# Mutating a minibinder against a YlxR domain-containing protein

The target was a YlxR domain-containing protein from Corynebacterium, or possibly one domain of it. Its binding site, mostly helix and loop, was rich in arginine and lysine.

Target sequence: MDSVLGHEHSDIRIRTCIAHRHRKPDVDLLRIVAEPHPAGLDHGYIATPDPQRRKPGRGAWLTPNLESLDLAEKRRAFHRAFKVSGQLDTGLVRDYLHLCEGSRGGPREPRRTEH

Starting sequence of the 89-residue minibinder: PTLEEIYKKLKEVFDEEELTPEQRETFIIMLFHINDFLNYFKKEPEERRFIKEEYYEFFKELLEEYGEALSPEQRELLIMVIELIKEYQ

Predicted starting complex, target first:
């Protein structure tokens, strides 16, 4: 009986992919957020995949394949999308997309840890 | 004025004036991305229309999001950046 938040719209949300600037349903895109780099001081930001769309902050939306990541990096799209300056490490996004390409049977639903 | 002249003015304001924390952050972002635009525009002549459109939209979004924190004079400098990028050659 704890479903007060169950009034979500079933509307398709449209976002712009930062690499190609194409508008796509958000279900076809990976949300990415900028977080302080875990190495600490003077390391800037790290771009962190947010497939469950629960992380706070400004999101960037990317078509989830390596070609789109390469284009976004070439075009320096992440700095603009996050409105940040300085260093920005995109390595986690690359690692995540490699895992997605290795998946059998296509993209998996995000696993929730609930009991 | 040229975009390069506005960049220099922004840097003078950043270096010489007392800025609020939000104004200071906005100037850091402006200076970084103007420099990034100039370098990218020079390096990629085949993408110049795309580059101008991307940075035009970026600076418009910056004005929309941060403009309330800026003084009128600071906002005018950002408005000049937006227009100069649009016409940049």
């Amino acid at each position: 009986m704890d479903s007060v938040l169950g009034h979500e719209h079933s509307d398709i949300r449209i976002r712009t992919c930062i690499a190609h600037r194409h508008r796509k349903p958000d279900v076809d895109l990976l949300r990415i957020v900028a977080e302080p780099h875990p190495a600490g001081l003077d390391h800037g930001y790290i771009a962190t995949p947010d497939p469950q769309r629960r992380k706070p902050g400004r999101g960037a939306w990317l078509t989830p394949n390596l070609e789109s990541l390469d284009l976004a990096e070439k075009r320096r799209a992440f700095h603009r999308a996050f409105k940040v300056s300085g260093q920005l490490d995109t390595g986690l996004v690359r690692d995540y997309l490699h895992l997605c390409e290795g998946s059998r049977g296509g993209p998996r639903e995000p696993r929730r840890t609930e009991h | 004025p040229t975009l390069e002249e506005i960049y220099k003015k922004l840097k003078e304001v950043f270096d010489e004036e007392e800025l609020t924390p939000e104004q200071r952050e906005t100037f850091i972002i402006m200076l970084f991305h103007i420099n990034d635009f100039l370098n990218y525009f020079k390096k990629e002549p085949e993408e110049r229309r795309f580059i101008k459109e991307e940075y035009y939209e970026f600076f418009k979004e910056l004005l929309e999001e941060y403009g309330e924190a800026l003084s009128p004079e600071q906002r005018e400098l950002l408005i000049m950046v937006i227009e100069l990028i649009k016409e940049y050659q």

All structures and outcomes came from computer prediction, and nothing was measured in a laboratory. Each step mutated the baseline, meaning the best binder so far, and only improvements were carried forward.

## Step 1: E to R at position 44, E to L at position 54

Binder E44 grazed target K74, while E54 formed salt bridges with target R21 and R80. Given both mutations, the binder was predicted to bind far worse. No reliable pose emerged. Lost salt bridges or added positive charge could have been responsible.

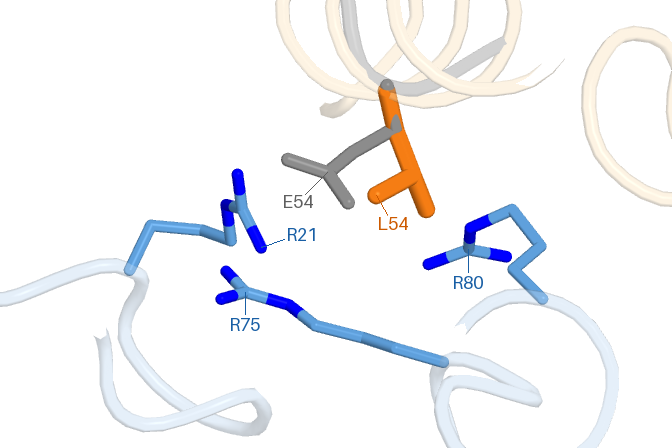
E to L at position 54, overlaid on the baseline pose near R21, R75 and R80 (old side chain gray, new orange, target residues blue). Throughout, dashed lines are the polar contacts of just the one model drawn; the description keeps to bonds found in a majority of the models.

## Step 2: F to E at position 32

F32, in the binder's second helix, rested against target H79 and S85. With glutamate there, modelled binding ended up worse. E32 kept only S85, suggesting that the ring's fit against H79 mattered.

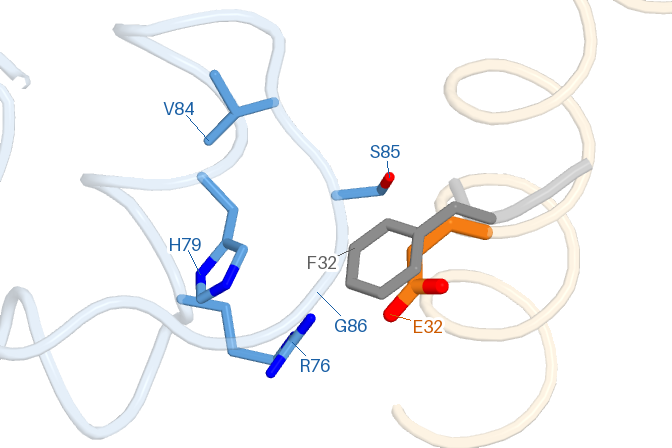
F to E at position 32, with target H79, V84 and S85.

## Step 3: F to Q at position 58

F58, in the binder's third helix, lay against target R80 and K83. The glutamine variant engaged the target far less strongly in the prediction. Its placement was uncertain. A ring probably suited the hydrocarbon stems of these basic residues better than an amide did.

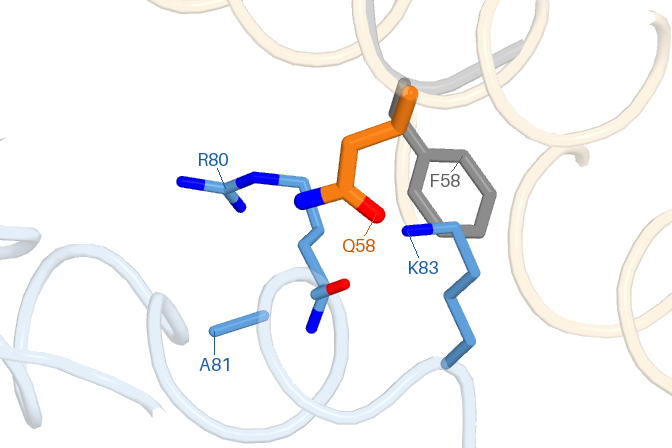
F to Q at position 58, overlaid on the baseline pose near target R80 and K83.

## Step 4: F to E at position 50, E to Q at position 54

In the third helix, F50 contacted target R21 and R75, and E54 paired with target R21 and R80. This variant was expected to show far weaker binding. It had no dependable pose, perhaps through losing aromatic packing, salt bridges or both.

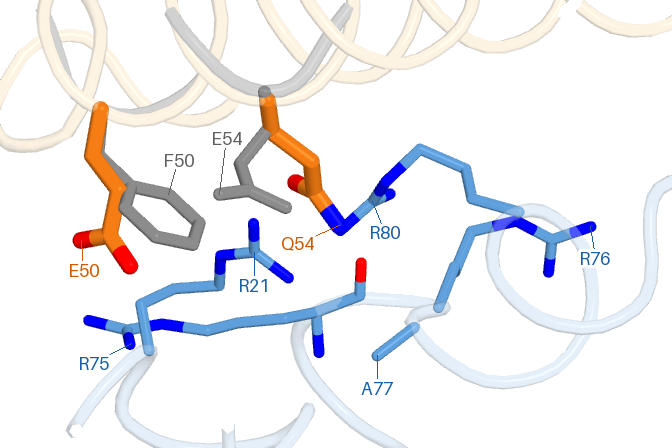
F to E at position 50 and E to Q at position 54, overlaid on the baseline pose near target R21, R75 and R80.

## Step 5: K to N at position 43, Y to N at position 66

Binder K43 had no steady partner, and Y66 only brushed target R58 and K83. Given two asparagines, the binder was predicted to bind better, and it became the baseline. Neither made lasting contact, so the contacts left the gain unexplained. Removing a positive charge may have helped against this basic site, but neither mutation was tested alone.

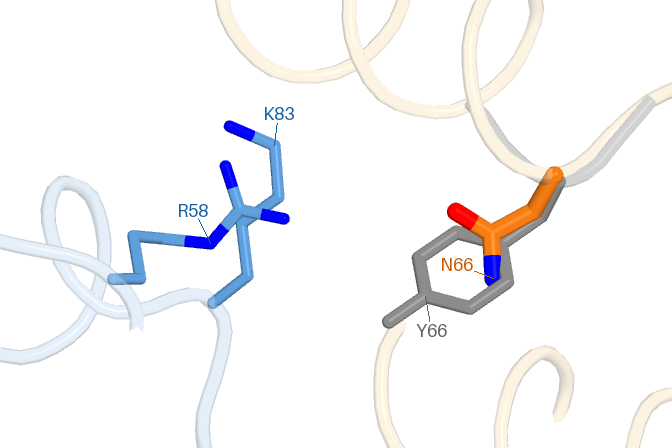
Y to N at position 66, with target R58 and K83.

## Step 6: Y to I at position 55

Y55, in the third helix, packed against target R80 and hydrogen-bonded to it. As for isoleucine, computed binding ended up far worse. No convincing pose remained, plausibly because isoleucine offered neither a hydroxyl nor a flat ring.

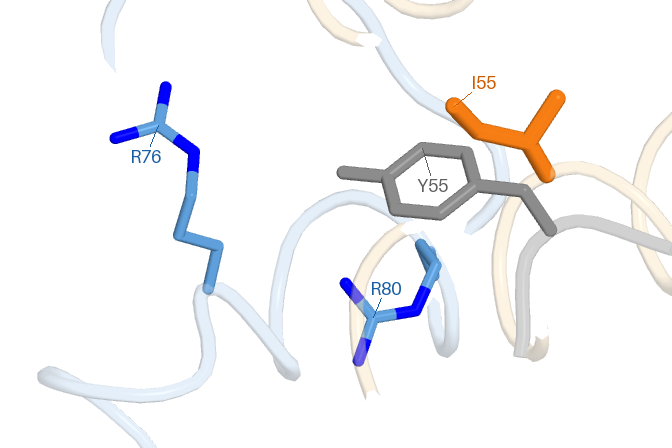
Y to I at position 55, overlaid on the baseline pose near target R76 and R80.

## Step 7: Y to F at position 40

Y40, in the second helix, leaned on target R75 and R76. As modelled, the variant engaged the target about as strongly as the baseline did. F40 kept both contacts, so the hydroxyl seemed dispensable, but the baseline retained tyrosine.

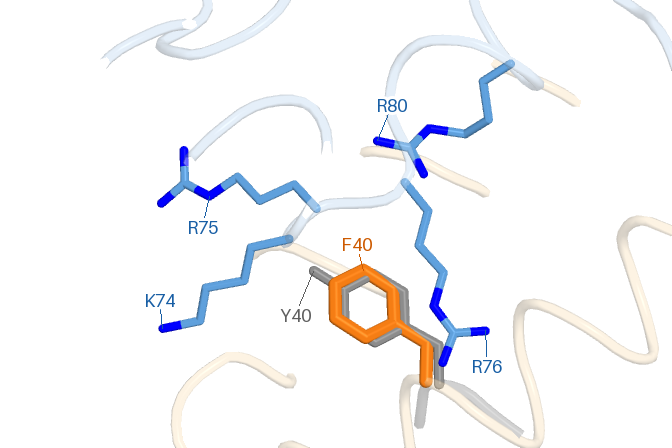
Y to F at position 40, with target R75 and R76.

## Step 8: E to N at position 47, F to I at position 50

E47, in a binder loop, formed salt bridges with target K74 and R75, while F50 touched target R21 and R75. The variant was expected to bind far more weakly. It could not be placed reliably, and losing either the charge or the ring might explain that.

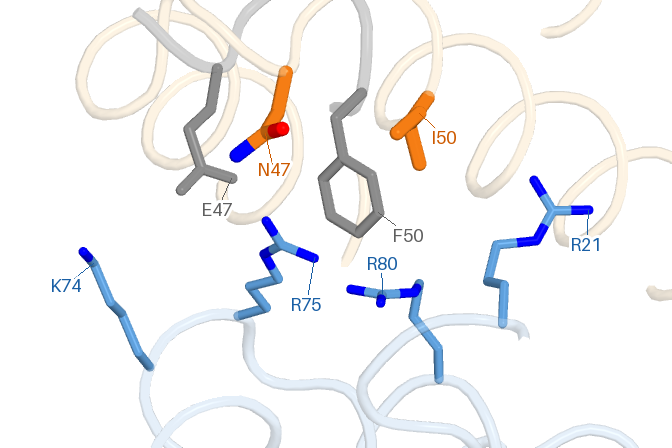
E to N at position 47 and F to I at position 50, with target R21, K74 and R75.

## Step 9: I to K at position 28

I28, in the second helix, scarcely reached target S85. Given lysine, the binder was predicted to bind better, and K28 joined the baseline. It too only skimmed S85, and binder E47 lost its bridge to target K74, so the contacts did not explain the improvement.

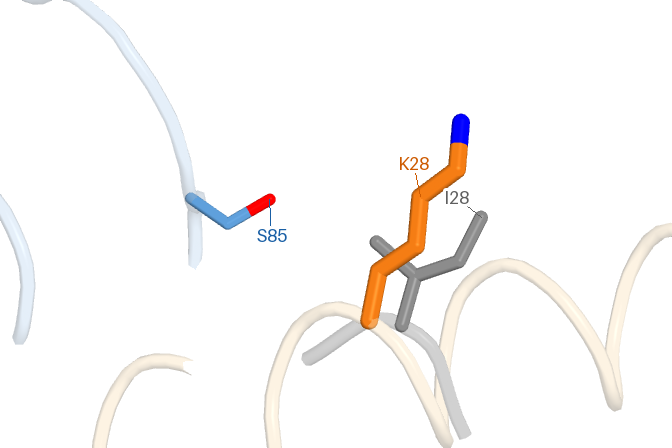
I to K at position 28, with target S85.

## Step 10: K to Y at position 28

Binder K28 made only glancing contact with target S85. With tyrosine, modelled binding ended up far worse. Y28 touched S85 just as lightly, leaving no evident cause.

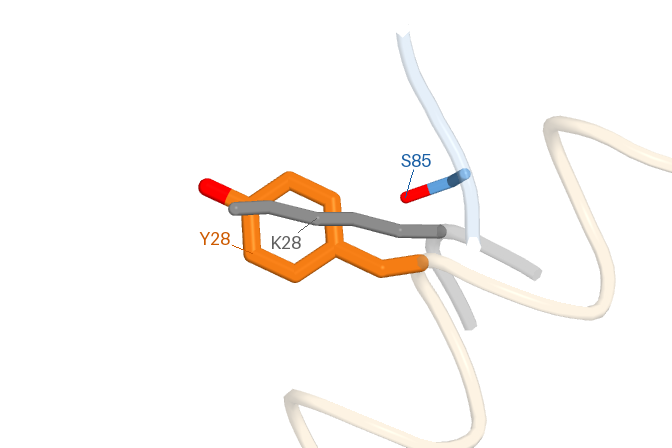
K to Y at position 28, with target S85.

## Step 11: D to S at position 36, F to Y at position 50

D36, in the second helix, formed a salt bridge with target R76, while F50 met target R21 and R75. The variant engaged the target far less strongly in the prediction. Its pose was unresolved. Serine could not supply the bridge, and tyrosine's hydroxyl may have crowded the arginines, but their effects were not separated.

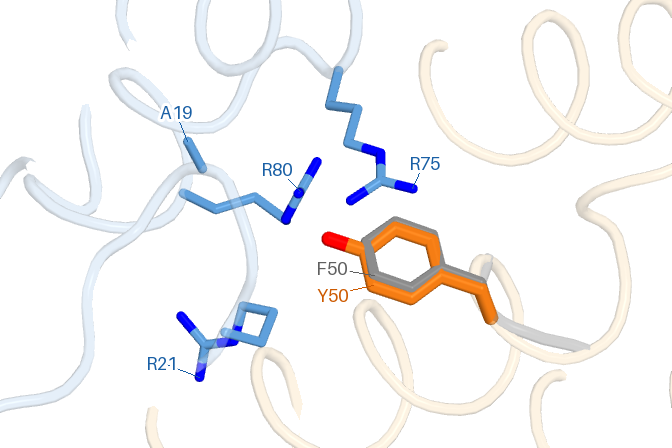
F to Y at position 50, overlaid on the baseline pose near target R21 and R75.

## Step 12: F to T at position 32

Binder F32 still sat against target H79 and S85. The threonine variant was expected to show far weaker binding. T32 touched S85 and hydrogen-bonded to its backbone, but packing on H79 vanished both here and at binder H33, as did binder E65's packing on target K83. As with glutamate, a polar group apparently could not replace the ring.

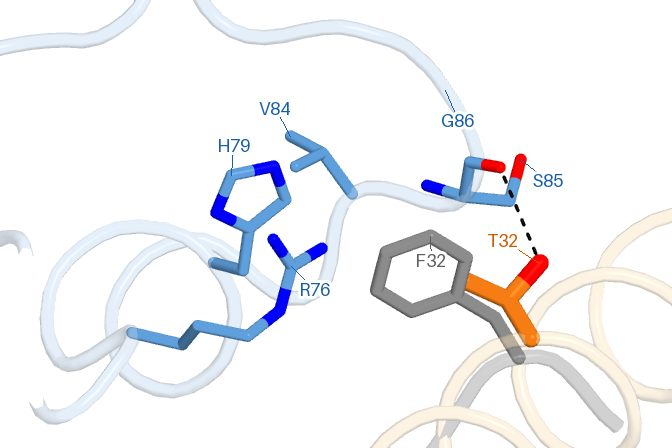
F to T at position 32, with target H79, V84 and S85.

## Step 13: Y to R at position 55

Binder Y55 held target R80 through packing and a hydrogen bond. Given arginine, the binder was predicted to bind far worse. No trustworthy pose emerged. Repulsion was possible, although the similar result with neutral isoleucine pointed to the loss of tyrosine itself.

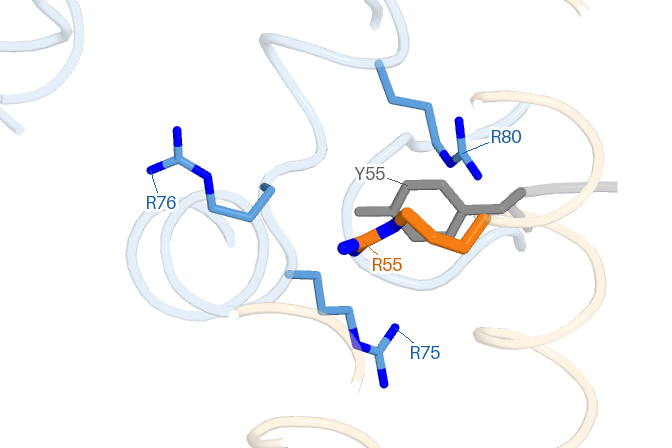
Y to R at position 55, with target R75, R76 and R80.

## Step 14: Y to F at position 40

In the current baseline, Y40 rested on target R75 alone. With phenylalanine, computed binding ended up about the same, and tyrosine stayed. F40 touched target R75 and R76, again suggesting that the hydroxyl added little.

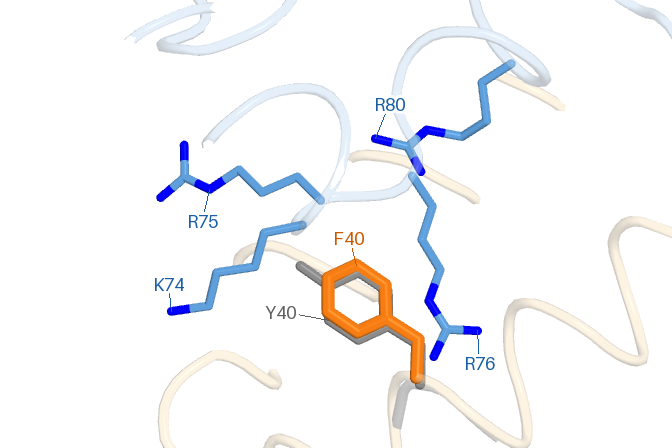
Y to F at position 40, with target K74, R75 and R76.

## Step 15: E to D at position 47

Binder E47 formed a salt bridge with target R75. As modelled, the variant engaged the target about as strongly as the baseline did, and glutamate stayed. The shorter D47 made no steady contact, implying that this bridge was dispensable, at least while the negative charge remained.

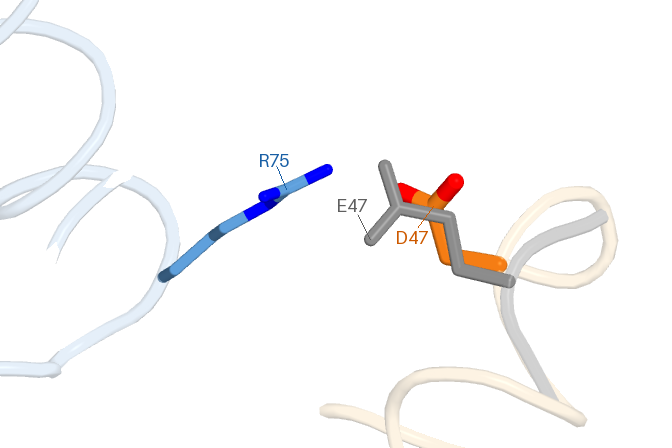
E to D at position 47, with target R75.

## Step 16: Y to D at position 40, F to D at position 58

Binder Y40 contacted target R75, and F58 covered target R80 and K83. The variant was expected to show far weaker binding. It lacked a reliable pose, suggesting that complementary charge could not replace packing. Given step 3, losing F58 might alone have sufficed.

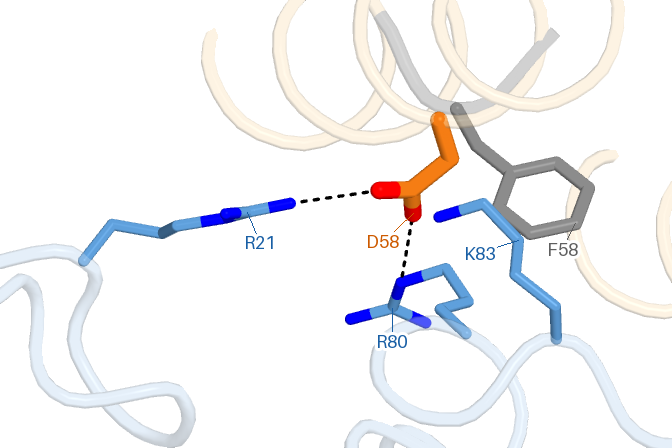
F to D at position 58, with target R21, R80 and K83.

## Step 17: E to M at position 65

E65, in the third helix, formed salt bridges with target R58 and K83. Given methionine, the binder was predicted to bind worse. M65 packed against both, and binder E61 gained packing on K83, but this apparently did not repay the lost charge pairs.

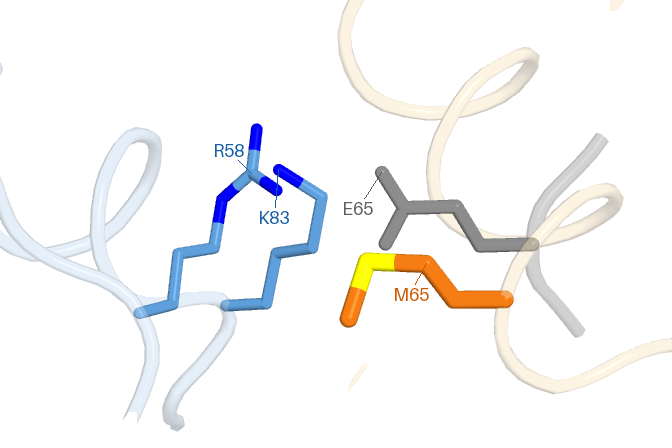
E to M at position 65, with target R58 and K83.

## Step 18: Y to L at position 40

Binder Y40 lay against target R75. With leucine, modelled binding ended up better, and the mutation was kept. L40 packed on target R76 instead, and binder E44 gained a salt bridge with target K74. Since phenylalanine had changed little, a smaller hydrophobic side chain may have let the neighboring loop settle more favorably.

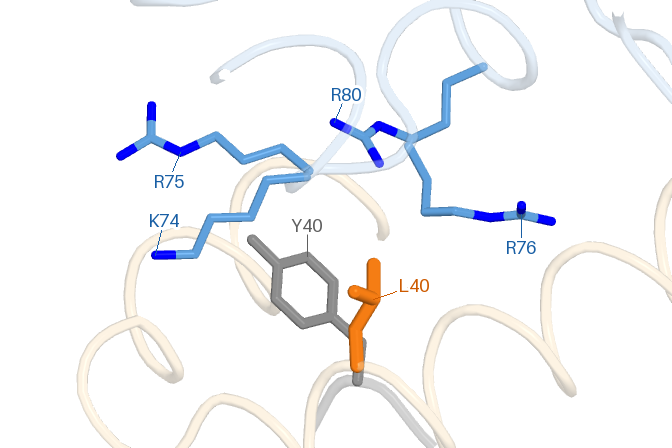
Y to L at position 40, with target K74, R75 and R76.

## The final design and the target's preferences

The step 18 variant ranked highest, with predicted binding far better than the start's. It carried I to K at position 28, Y to L at position 40, K to N at position 43 and Y to N at position 66.

Final sequence: PTLEEIYKKLKEVFDEEELTPEQRETFKIMLFHINDFLNLFKNEPEERRFIKEEYYEFFKELLEENGEALSPEQRELLIMVIELIKEYQ

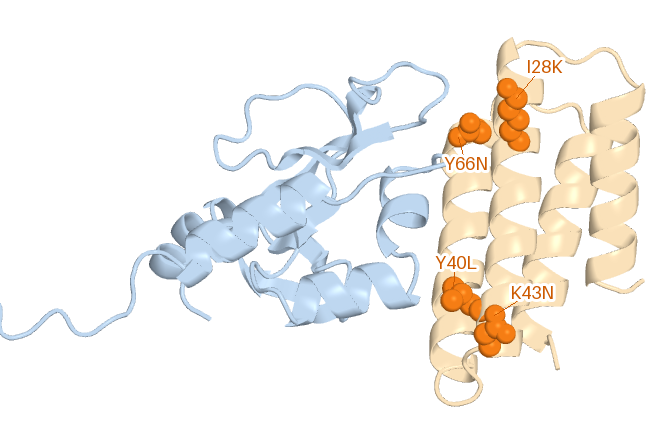
The final complex, with the target pale blue, the binder pale orange and side chains that differ from the start as orange spheres.

The predictions favored aromatic packing surrounded by acidic side chains. Single mutations supported binder F32 against target H79 and S85, Y55 against target R80, F58 against target R80 and K83, and E65 paired with target R58 and K83. Evidence for the binder's F50 ring (on target R21 and R75) and its acids D36 (with target R76) and E54 (with target R21 and R80) came only from double mutations.

Elsewhere on the binder, the predictions preferred leucine at 40, lysine at 28 and the asparagine pair at 43 and 66, and accepted either acid at 47. They disfavored tyrosine at 28, neutralizing the acid at 65 and probably those at 36 and 54, and replacing the central rings, even with acids that matched the target's positive charge.